# Fitting a minibinder to a sigma factor surface

How can one small protein satisfy both oily and charged chemistry? This site, on an RNA polymerase sigma factor from Bacillales, sets aromatic and aliphatic side chains beside acidic and polar ones. A binder has to cover the first kind without cutting the second off from water or hydrogen-bond partners.

Target sequence: MTFNFEKEYEAHSDRIYQYIYFLVGHTETAEDLTQETFIKAMQYSTSFRQEASTFTWLMKIARNLTYDYFRRKRLIQFLPFRKEYDNRETVFTPEKWLENHEESKRLYEALHQLKLDYREAIVLRKIEGFSIKESVEILGWKEAKVKNCTERGMKALKQILLKGGEEHES

Starting binder, 69 residues: VSDIDYTSWSEEELEAVVLVYRELKRARHGTPEERLRWEDNESIRRLFALLQNGDPAGARAYIAELRAQ

Predicted starting complex, target first:
Amino acid sequence: MTFNFEKEYEAHSDRIYQYIYFLVGHTETAEDLTQETFIKAMQYSTSFRQEASTFTWLMKIARNLTYDYFRRKRLIQFLPFRKEYDNRETVFTPEKWLENHEESKRLYEALHQLKLDYREAIVLRKIEGFSIKESVEILGWKEAKVKNCTERGMKALKQILLKGGEEHES
Amino acid sequence: VSDIDYTSWSEEELEAVVLVYRELKRARHGTPEERLRWEDNESIRRLFALLQNGDPAGARAYIAELRAQ
Repeated sequence: MTFNFEKEYEAHSDRIYQYIYFLVGHTETAEDLTQETFIKAMQYSTSFRQEASTFTWLMKIARNLTYDYFRRKRLIQFLPFRKEYDNRETVFTPEKWLENHEESKRLYEALHQLKLDYREAIVLRKIEGFSIKESVEILGWKEAKVKNCTERGMKALKQILLKGGEEHES
Repeated sequence: VSDIDYTSWSEEELEAVVLVYRELKRARHGTPEERLRWEDNESIRRLFALLQNGDPAGARAYIAELRAQ
């Protein structure tokens, strides 16, 4: 059975986007990596085995592309960031996504202060609501690591949010 | 809607397909402005119709036509 792009995009694109977005912290980057995830899936759909969930497969592609982005960003970070589109509005951020921008921005900045393992565990377990079993499958971690990174990550996250809240409210 | 085999499609063609379904999803589940954007974009709607009607050769030809503009 072949990969049915329309069905899989409708069913999973929002969750793929949300996963990437909470890792990278930039709307445009998350949209680009989501697009690349599905382009890769379409290009390599004949390699897909029916024994694995298409959602798990998509998540693994997305994770690999995100890690490639992180590696490329470290290599490119010495170059100035620049928007090259002259007076073009090629990317549109949905108004809903920005409605809670104050709180979402705080959560974001706090998540990005965490070790990547803590951030991934929190994103999967607490933000996206995956079970421990599902998180084990997506991450390739042992169950104990998922539990420990979630617990320690949440404690660290709460400390960062409490400290940041005190500074801003004063 | 048919199972289209995309493995022979170029990256540029696949980008167009992803764009169609991204905009469709936004029109279905988003703001009134996103719905109007879908309604105002005849190129995207026509490409969607070609994909839905199971005419992948027609869809690829239309993508090439749009890129030539």

The structures and binding effects described here all come from computation, and nothing is measured.

At the start, the binder's first helix lies across target F5, Y9, I39 and M42, while its basic side chains meet target E10, D14 and E31. Each step makes one or two mutations in the template, meaning the best binder so far, and is judged against it.

## Step 1. What follows from V to I at position 1 and R to Y at position 37?

Prediction: Affinity is far lower, and the template stays.

Binder V1, in a loop, and R37, in the second helix, have no lasting contact with the target. The variant cannot be placed reliably, and the old contacts do not explain why.

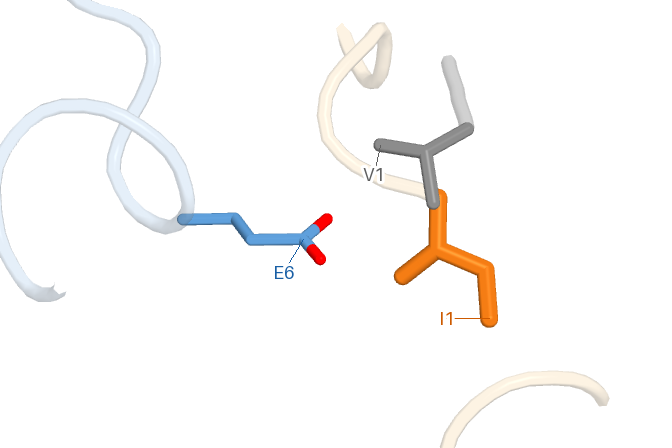
V to I at position 1, overlaid on the earlier pose near target E6, with the old side chain gray, the new one orange and target residues blue. Only one of the repeated predictions is pictured each time, with dashes for its possible hydrogen bonds; only those that persist from model to model count as bonds in the text.

## Step 2. How do D to H at position 3 and T to Y at position 7 fare?

Prediction: The pair is strongly disfavored by the calculation.

Both are loop positions. Binder D3 hydrogen-bonds to target T2 and N4, while T7 only grazes target M42, Q43, S45 and T46. No dependable pose emerges. Histidine may break those bonds, or tyrosine may crowd the surface.

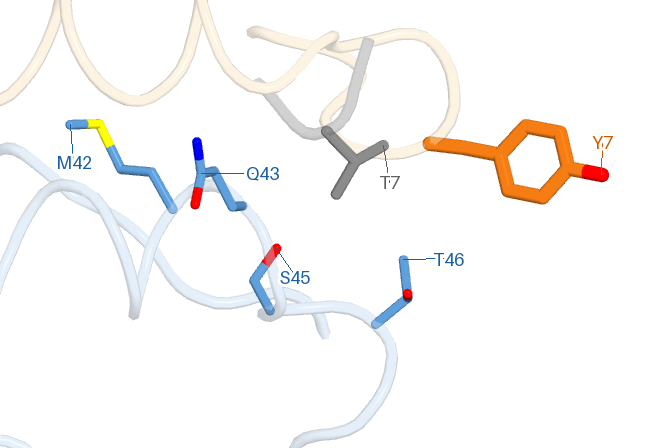
T to Y at position 7, overlaid on the earlier pose beside target M42, Q43, S45 and T46.

## Step 3. What about K to A at position 25 with E to D at position 34?

Prediction: This variant comes out behind.

Binder K25, in the first helix, forms a salt bridge with target D14 and hydrogen-bonds to S13 and the E10 backbone. Short, uncharged alanine keeps none of this. Binder position 34 makes no stable contact either way, so losing the lysine is the likelier cause, though it is not isolated.

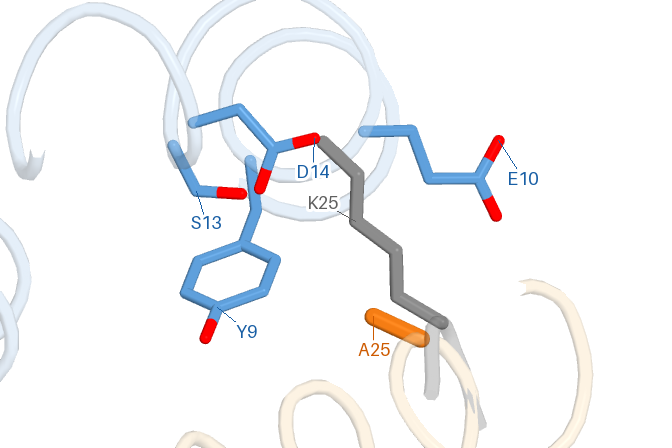
K to A at position 25, with target Y9, E10, S13 and D14.

## Step 4. What does E to P at position 34 do?

Prediction: Affinity decreases sharply.

Binder E34 has no steady target partner, yet with proline the binding pose becomes uncertain. Proline lacks a backbone amide hydrogen and restricts the chain, so it may distort the second helix.

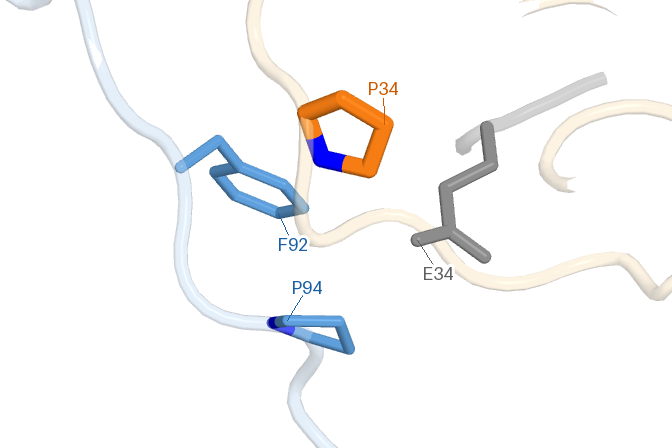
E to P at position 34, overlaid on the earlier pose near target F92 and P94.

## Step 5. What is the effect of Y to M at position 6 and V to A at position 17?

Prediction: Together they are expected to diminish binding greatly.

Binder Y6 rests against target F5 and M42 from a loop, and V17 meets F5 from the first helix. The variant has no trustworthy pose. Giving up a ring and shrinking a side chain may leave this hydrophobic patch poorly covered.

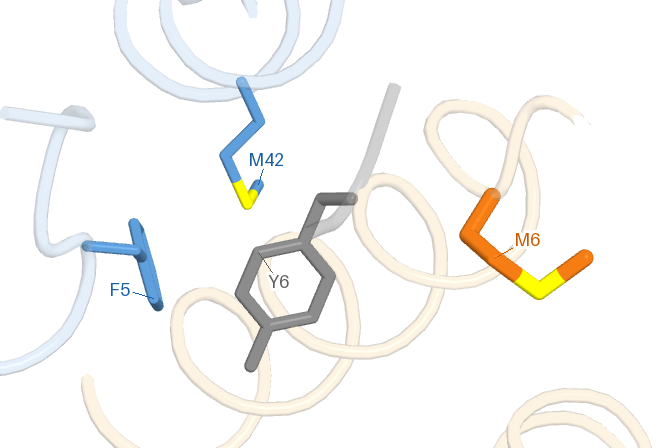
Y to M at position 6, overlaid on the earlier pose beside target F5 and M42.

## Step 6. Where do E to D at position 11 and Q to Y at position 52 lead?

Prediction: Affinity is lower than the template's.

Binder E11 only brushes target I39 and Q43, whereas D11 hydrogen-bonds to Q43. In the third helix, binder Q52 hydrogen-bonds to target E6, which Y52 scarcely reaches. The lost bond may matter more than the new one, but the mutations cannot be separated.

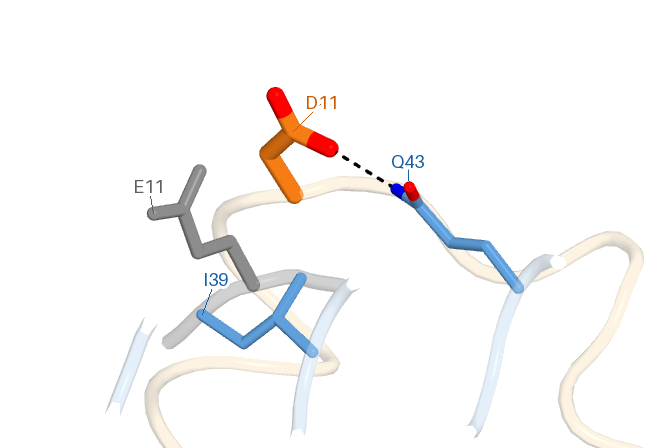
E to D at position 11, with target I39 and Q43.

## Step 7. How does V to T at position 17 compare?

Prediction: The calculation disfavors it.

Threonine keeps valine's contact with target F5 and adds M42, while binder K25 loses its bond to the target E10 backbone. The two side chains have similar shapes, so the cost plausibly lies in putting a hydroxyl among nonpolar groups.

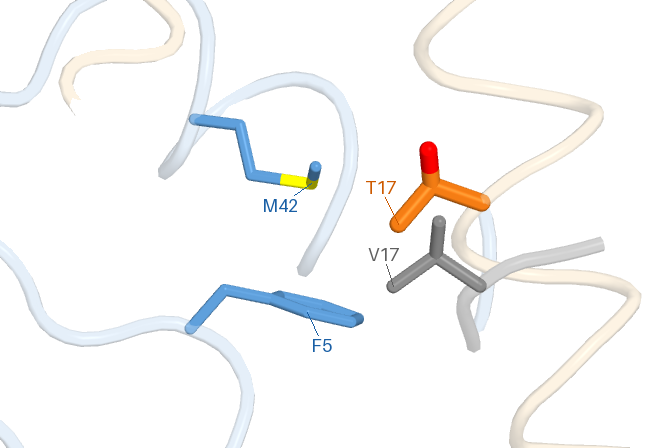
V to T at position 17, with target F5 and M42.

## Step 8. What comes of L to I at position 14?

Prediction: Isoleucine comes out far behind.

Both side chains sit against target I39, M42 and Q43. Elsewhere, binder Y6 leaves target F5, while binder V17 gains target M42 and binder K25 gains target Y9. These shifts hardly explain so large a drop. Isoleucine branches nearer the backbone, which may suit the helix or the local fit less well.

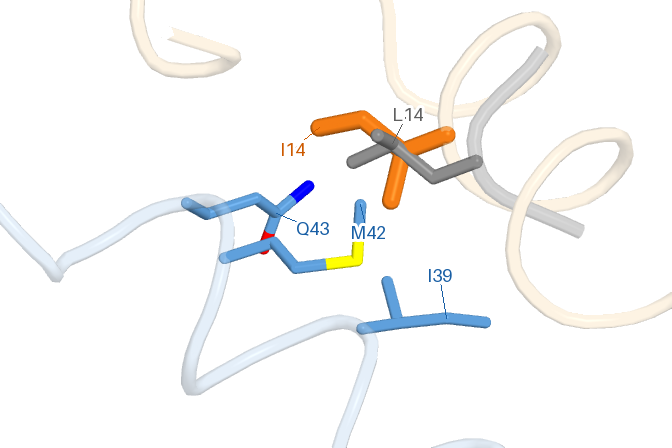
L to I at position 14, with target I39, M42 and Q43.

## Step 9. And V to L at position 18?

Prediction: Affinity is essentially unchanged, so the template keeps valine.

Binder V18 touches target F5 and Q35, and the longer leucine also reaches Y9 and I39. Binder V17 and K25 gain contacts too, but binder Y6, E15 and Y21 lose theirs with target F5, I39 and Y9, respectively. The gains and losses seem to cancel.

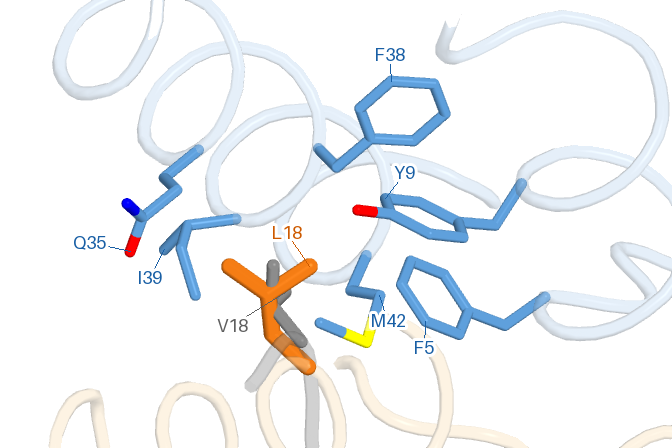
V to L at position 18, with target F5, Y9, Q35, F38, I39 and M42.

## Step 10. What results from T to F at position 7 and K to L at position 25?

Prediction: The calculation puts affinity much lower.

No reliable complex is found. Leucine cannot reproduce the polar bonds from binder K25 to target E10, S13 and D14, and phenylalanine adds bulk where binder T7 only skims the target. Either could be responsible.

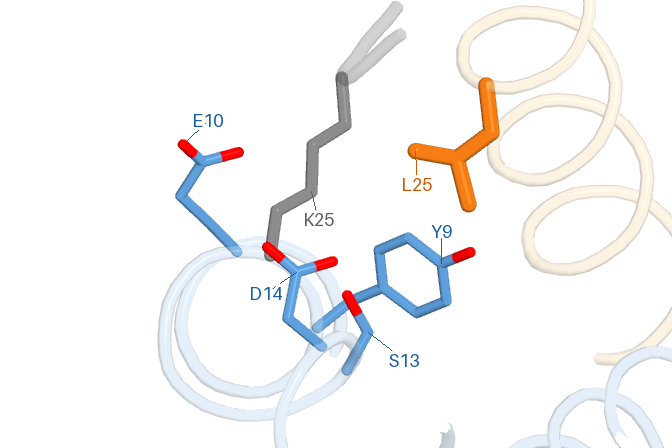
K to L at position 25, overlaid on the earlier pose beside target Y9, E10, S13 and D14.

## Step 11. How does L to A at position 14 turn out?

Prediction: Alanine is expected to diminish binding severely.

The binder's placement becomes doubtful. A methyl group probably cannot fill the space that leucine occupies against target I39, M42 and Q43. Since isoleucine also falls far behind, both size and shape appear to count here.

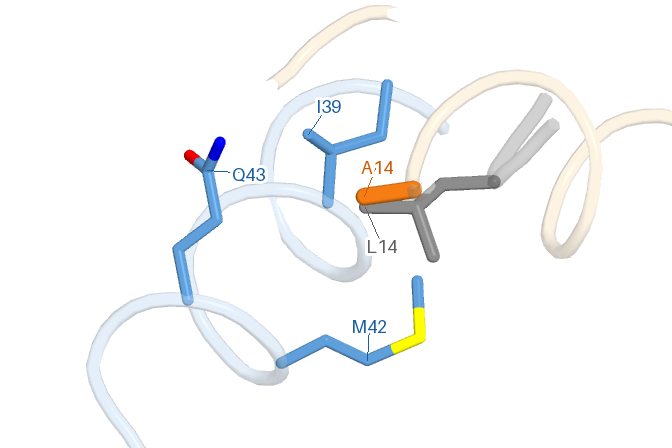
L to A at position 14, with target I39, M42 and Q43.

## Step 12. What happens with R to H at position 22 and R to E at position 26?

Prediction: The variant is about level with the template and is not kept.

Binder R22 lightly touches target Y9, E31 and Q35, while H22 lies against Y9 and hydrogen-bonds to it. Reversing the charge at binder position 26 removes the salt bridge to target E31. Binder K25 also trades its hydrogen bonds for packing against target Y9 and E10. These effects may offset one another.

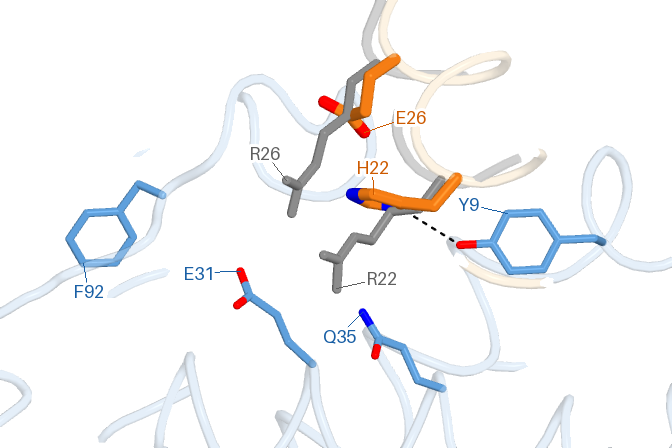
R to H at position 22 and R to E at position 26, with target Y9, E31, Q35 and F92.

## Step 13. What of R to V at position 22 with K to L at position 25?

Prediction: Affinity decreases steeply.

The variant has no credible pose. Binder R22 makes only marginal contacts, whereas K25 is bonded to target E10, S13 and D14. Every variant lacking this lysine has fallen behind, which suggests it matters, although each carries another mutation.

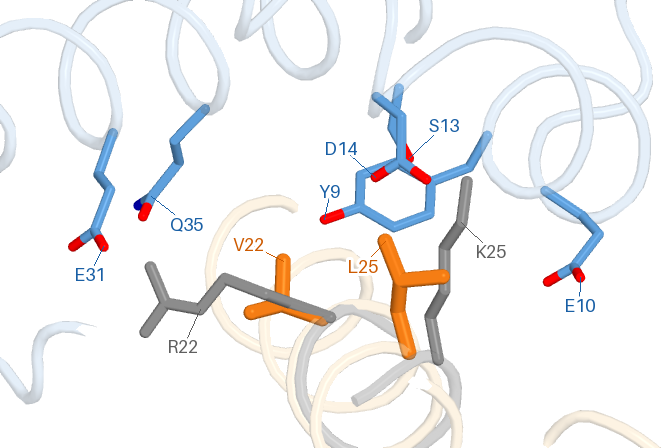
K to L at position 25 and R to V at position 22, overlaid on the earlier pose beside target Y9, E10, S13, D14, E31 and Q35.

## Step 14. What does V to F at position 18 bring?

Prediction: Affinity is higher, and this variant becomes the template.

Valine meets target F5 and Q35, whereas phenylalanine meets Y9, Q35 and F38. Binder V17 gains target M42, and binder Y6 leaves target F5. Binder K25 settles against target Y9 and E10 but loses its backbone bond. Leucine also reaches target Y9 without a predicted gain, so the advantage may come from an aromatic ring that extends to target F38.

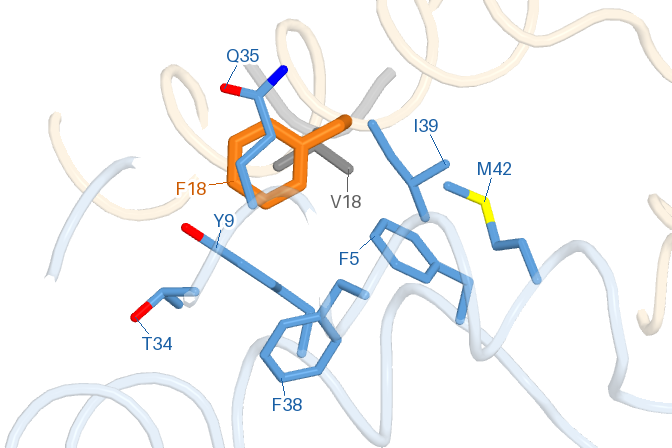
V to F at position 18, with target F5, Y9, T34, Q35, F38, I39 and M42.

## Step 15. How do E to L at position 15 and T to S at position 31 perform?

Prediction: The pair comes out ahead, and both mutations join F18 in the template.

Binder E15 lies against target I39. Leucine covers I39 and Q35, and binder K25 regains its bond to the target E10 backbone. Binder position 31, in a loop, has no persistent contact before or after. Replacing a charge beside a hydrophobic residue is the likelier explanation, though neither mutation is tested alone.

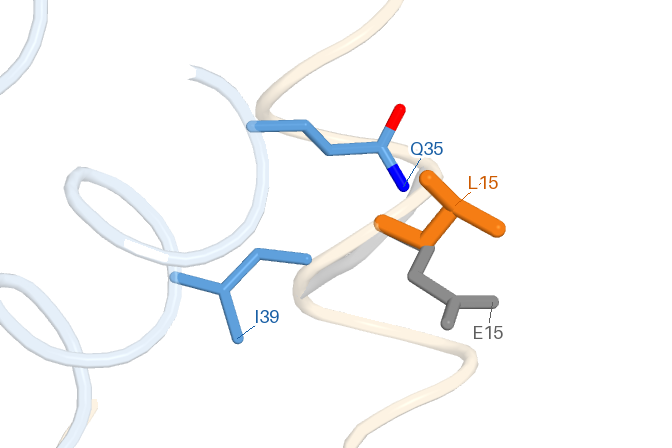
E to L at position 15, with target Q35 and I39.

## Step 16. What follows from T to S at position 7 and F to V at position 18?

Prediction: These are strongly disfavored, and the template stands.

Binder S7, like T7, only grazes the target. Valine returns to target F5 and Q35, giving up Y9 and F38. The pose shifts: binder E11 reaches target K40, and binder E11 and L15 reach target I76, but binder V17 loses target M42 and binder R28 loses its salt bridge to target E10. Step 14 points to the missing ring, though serine may contribute.

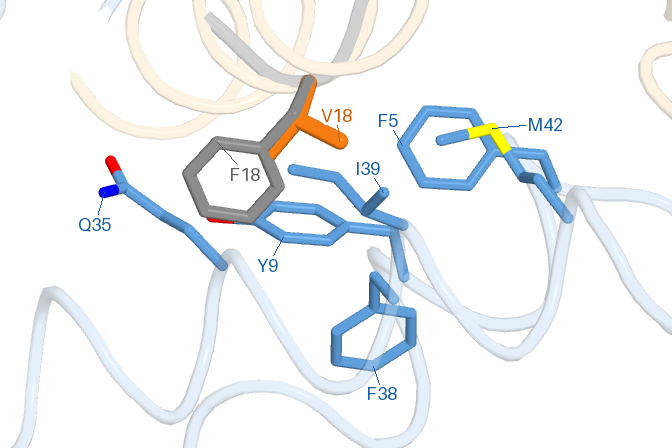
F to V at position 18, with the old binder overlaid on the new pose beside target F5, Y9, Q35, F38, I39 and M42.

## What does this target want from a binder?

The best design comes from step 15 and differs from the start by L15, F18 and S31. Its predicted affinity is far higher than the starting binder's, and its interface is modelled with confidence.

Final binder: VSDIDYTSWSEEELLAVFLVYRELKRARHGSPEERLRWEDNESIRRLFALLQNGDPAGARAYIAELRAQ

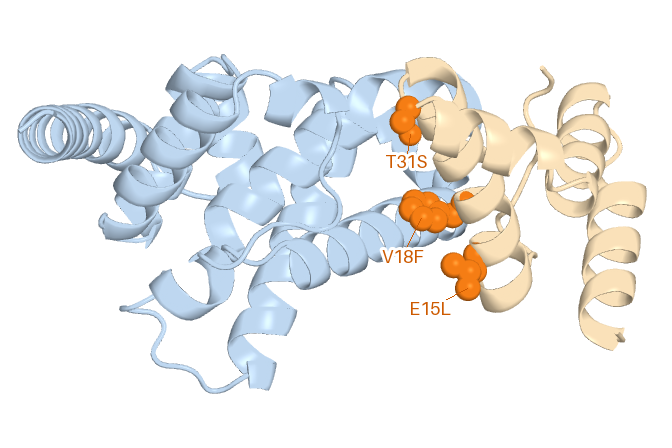
The final complex, with the target pale blue, the binder pale orange and side chains that differ from the start as orange spheres.

The predictions favor a closely fitted nonpolar face on the binder's first helix. It has leucine at position 14 against target I39, M42 and Q43, valine at 17 against target F5 and M42, and phenylalanine at 18 against target Y9, Q35 and F38. Leucine at 15, over target Q35 and I39, probably helps. Binder Y6 and Y21 extend this face to target M42 and F5, respectively.

Around it, the predictions favor keeping polar partners, chiefly binder K25 for target E10, S13 and D14. In the final model, binder R28 forms salt bridges with target E6 and E10, while binder D3, H29 and Q52 supply hydrogen bonds. None of these is tested alone.

The calculations argue against alanine or isoleucine at binder position 14, threonine at 17 and proline at 34. With less certainty, they also disfavor a nonpolar residue at 25 and a bulky ring at 7.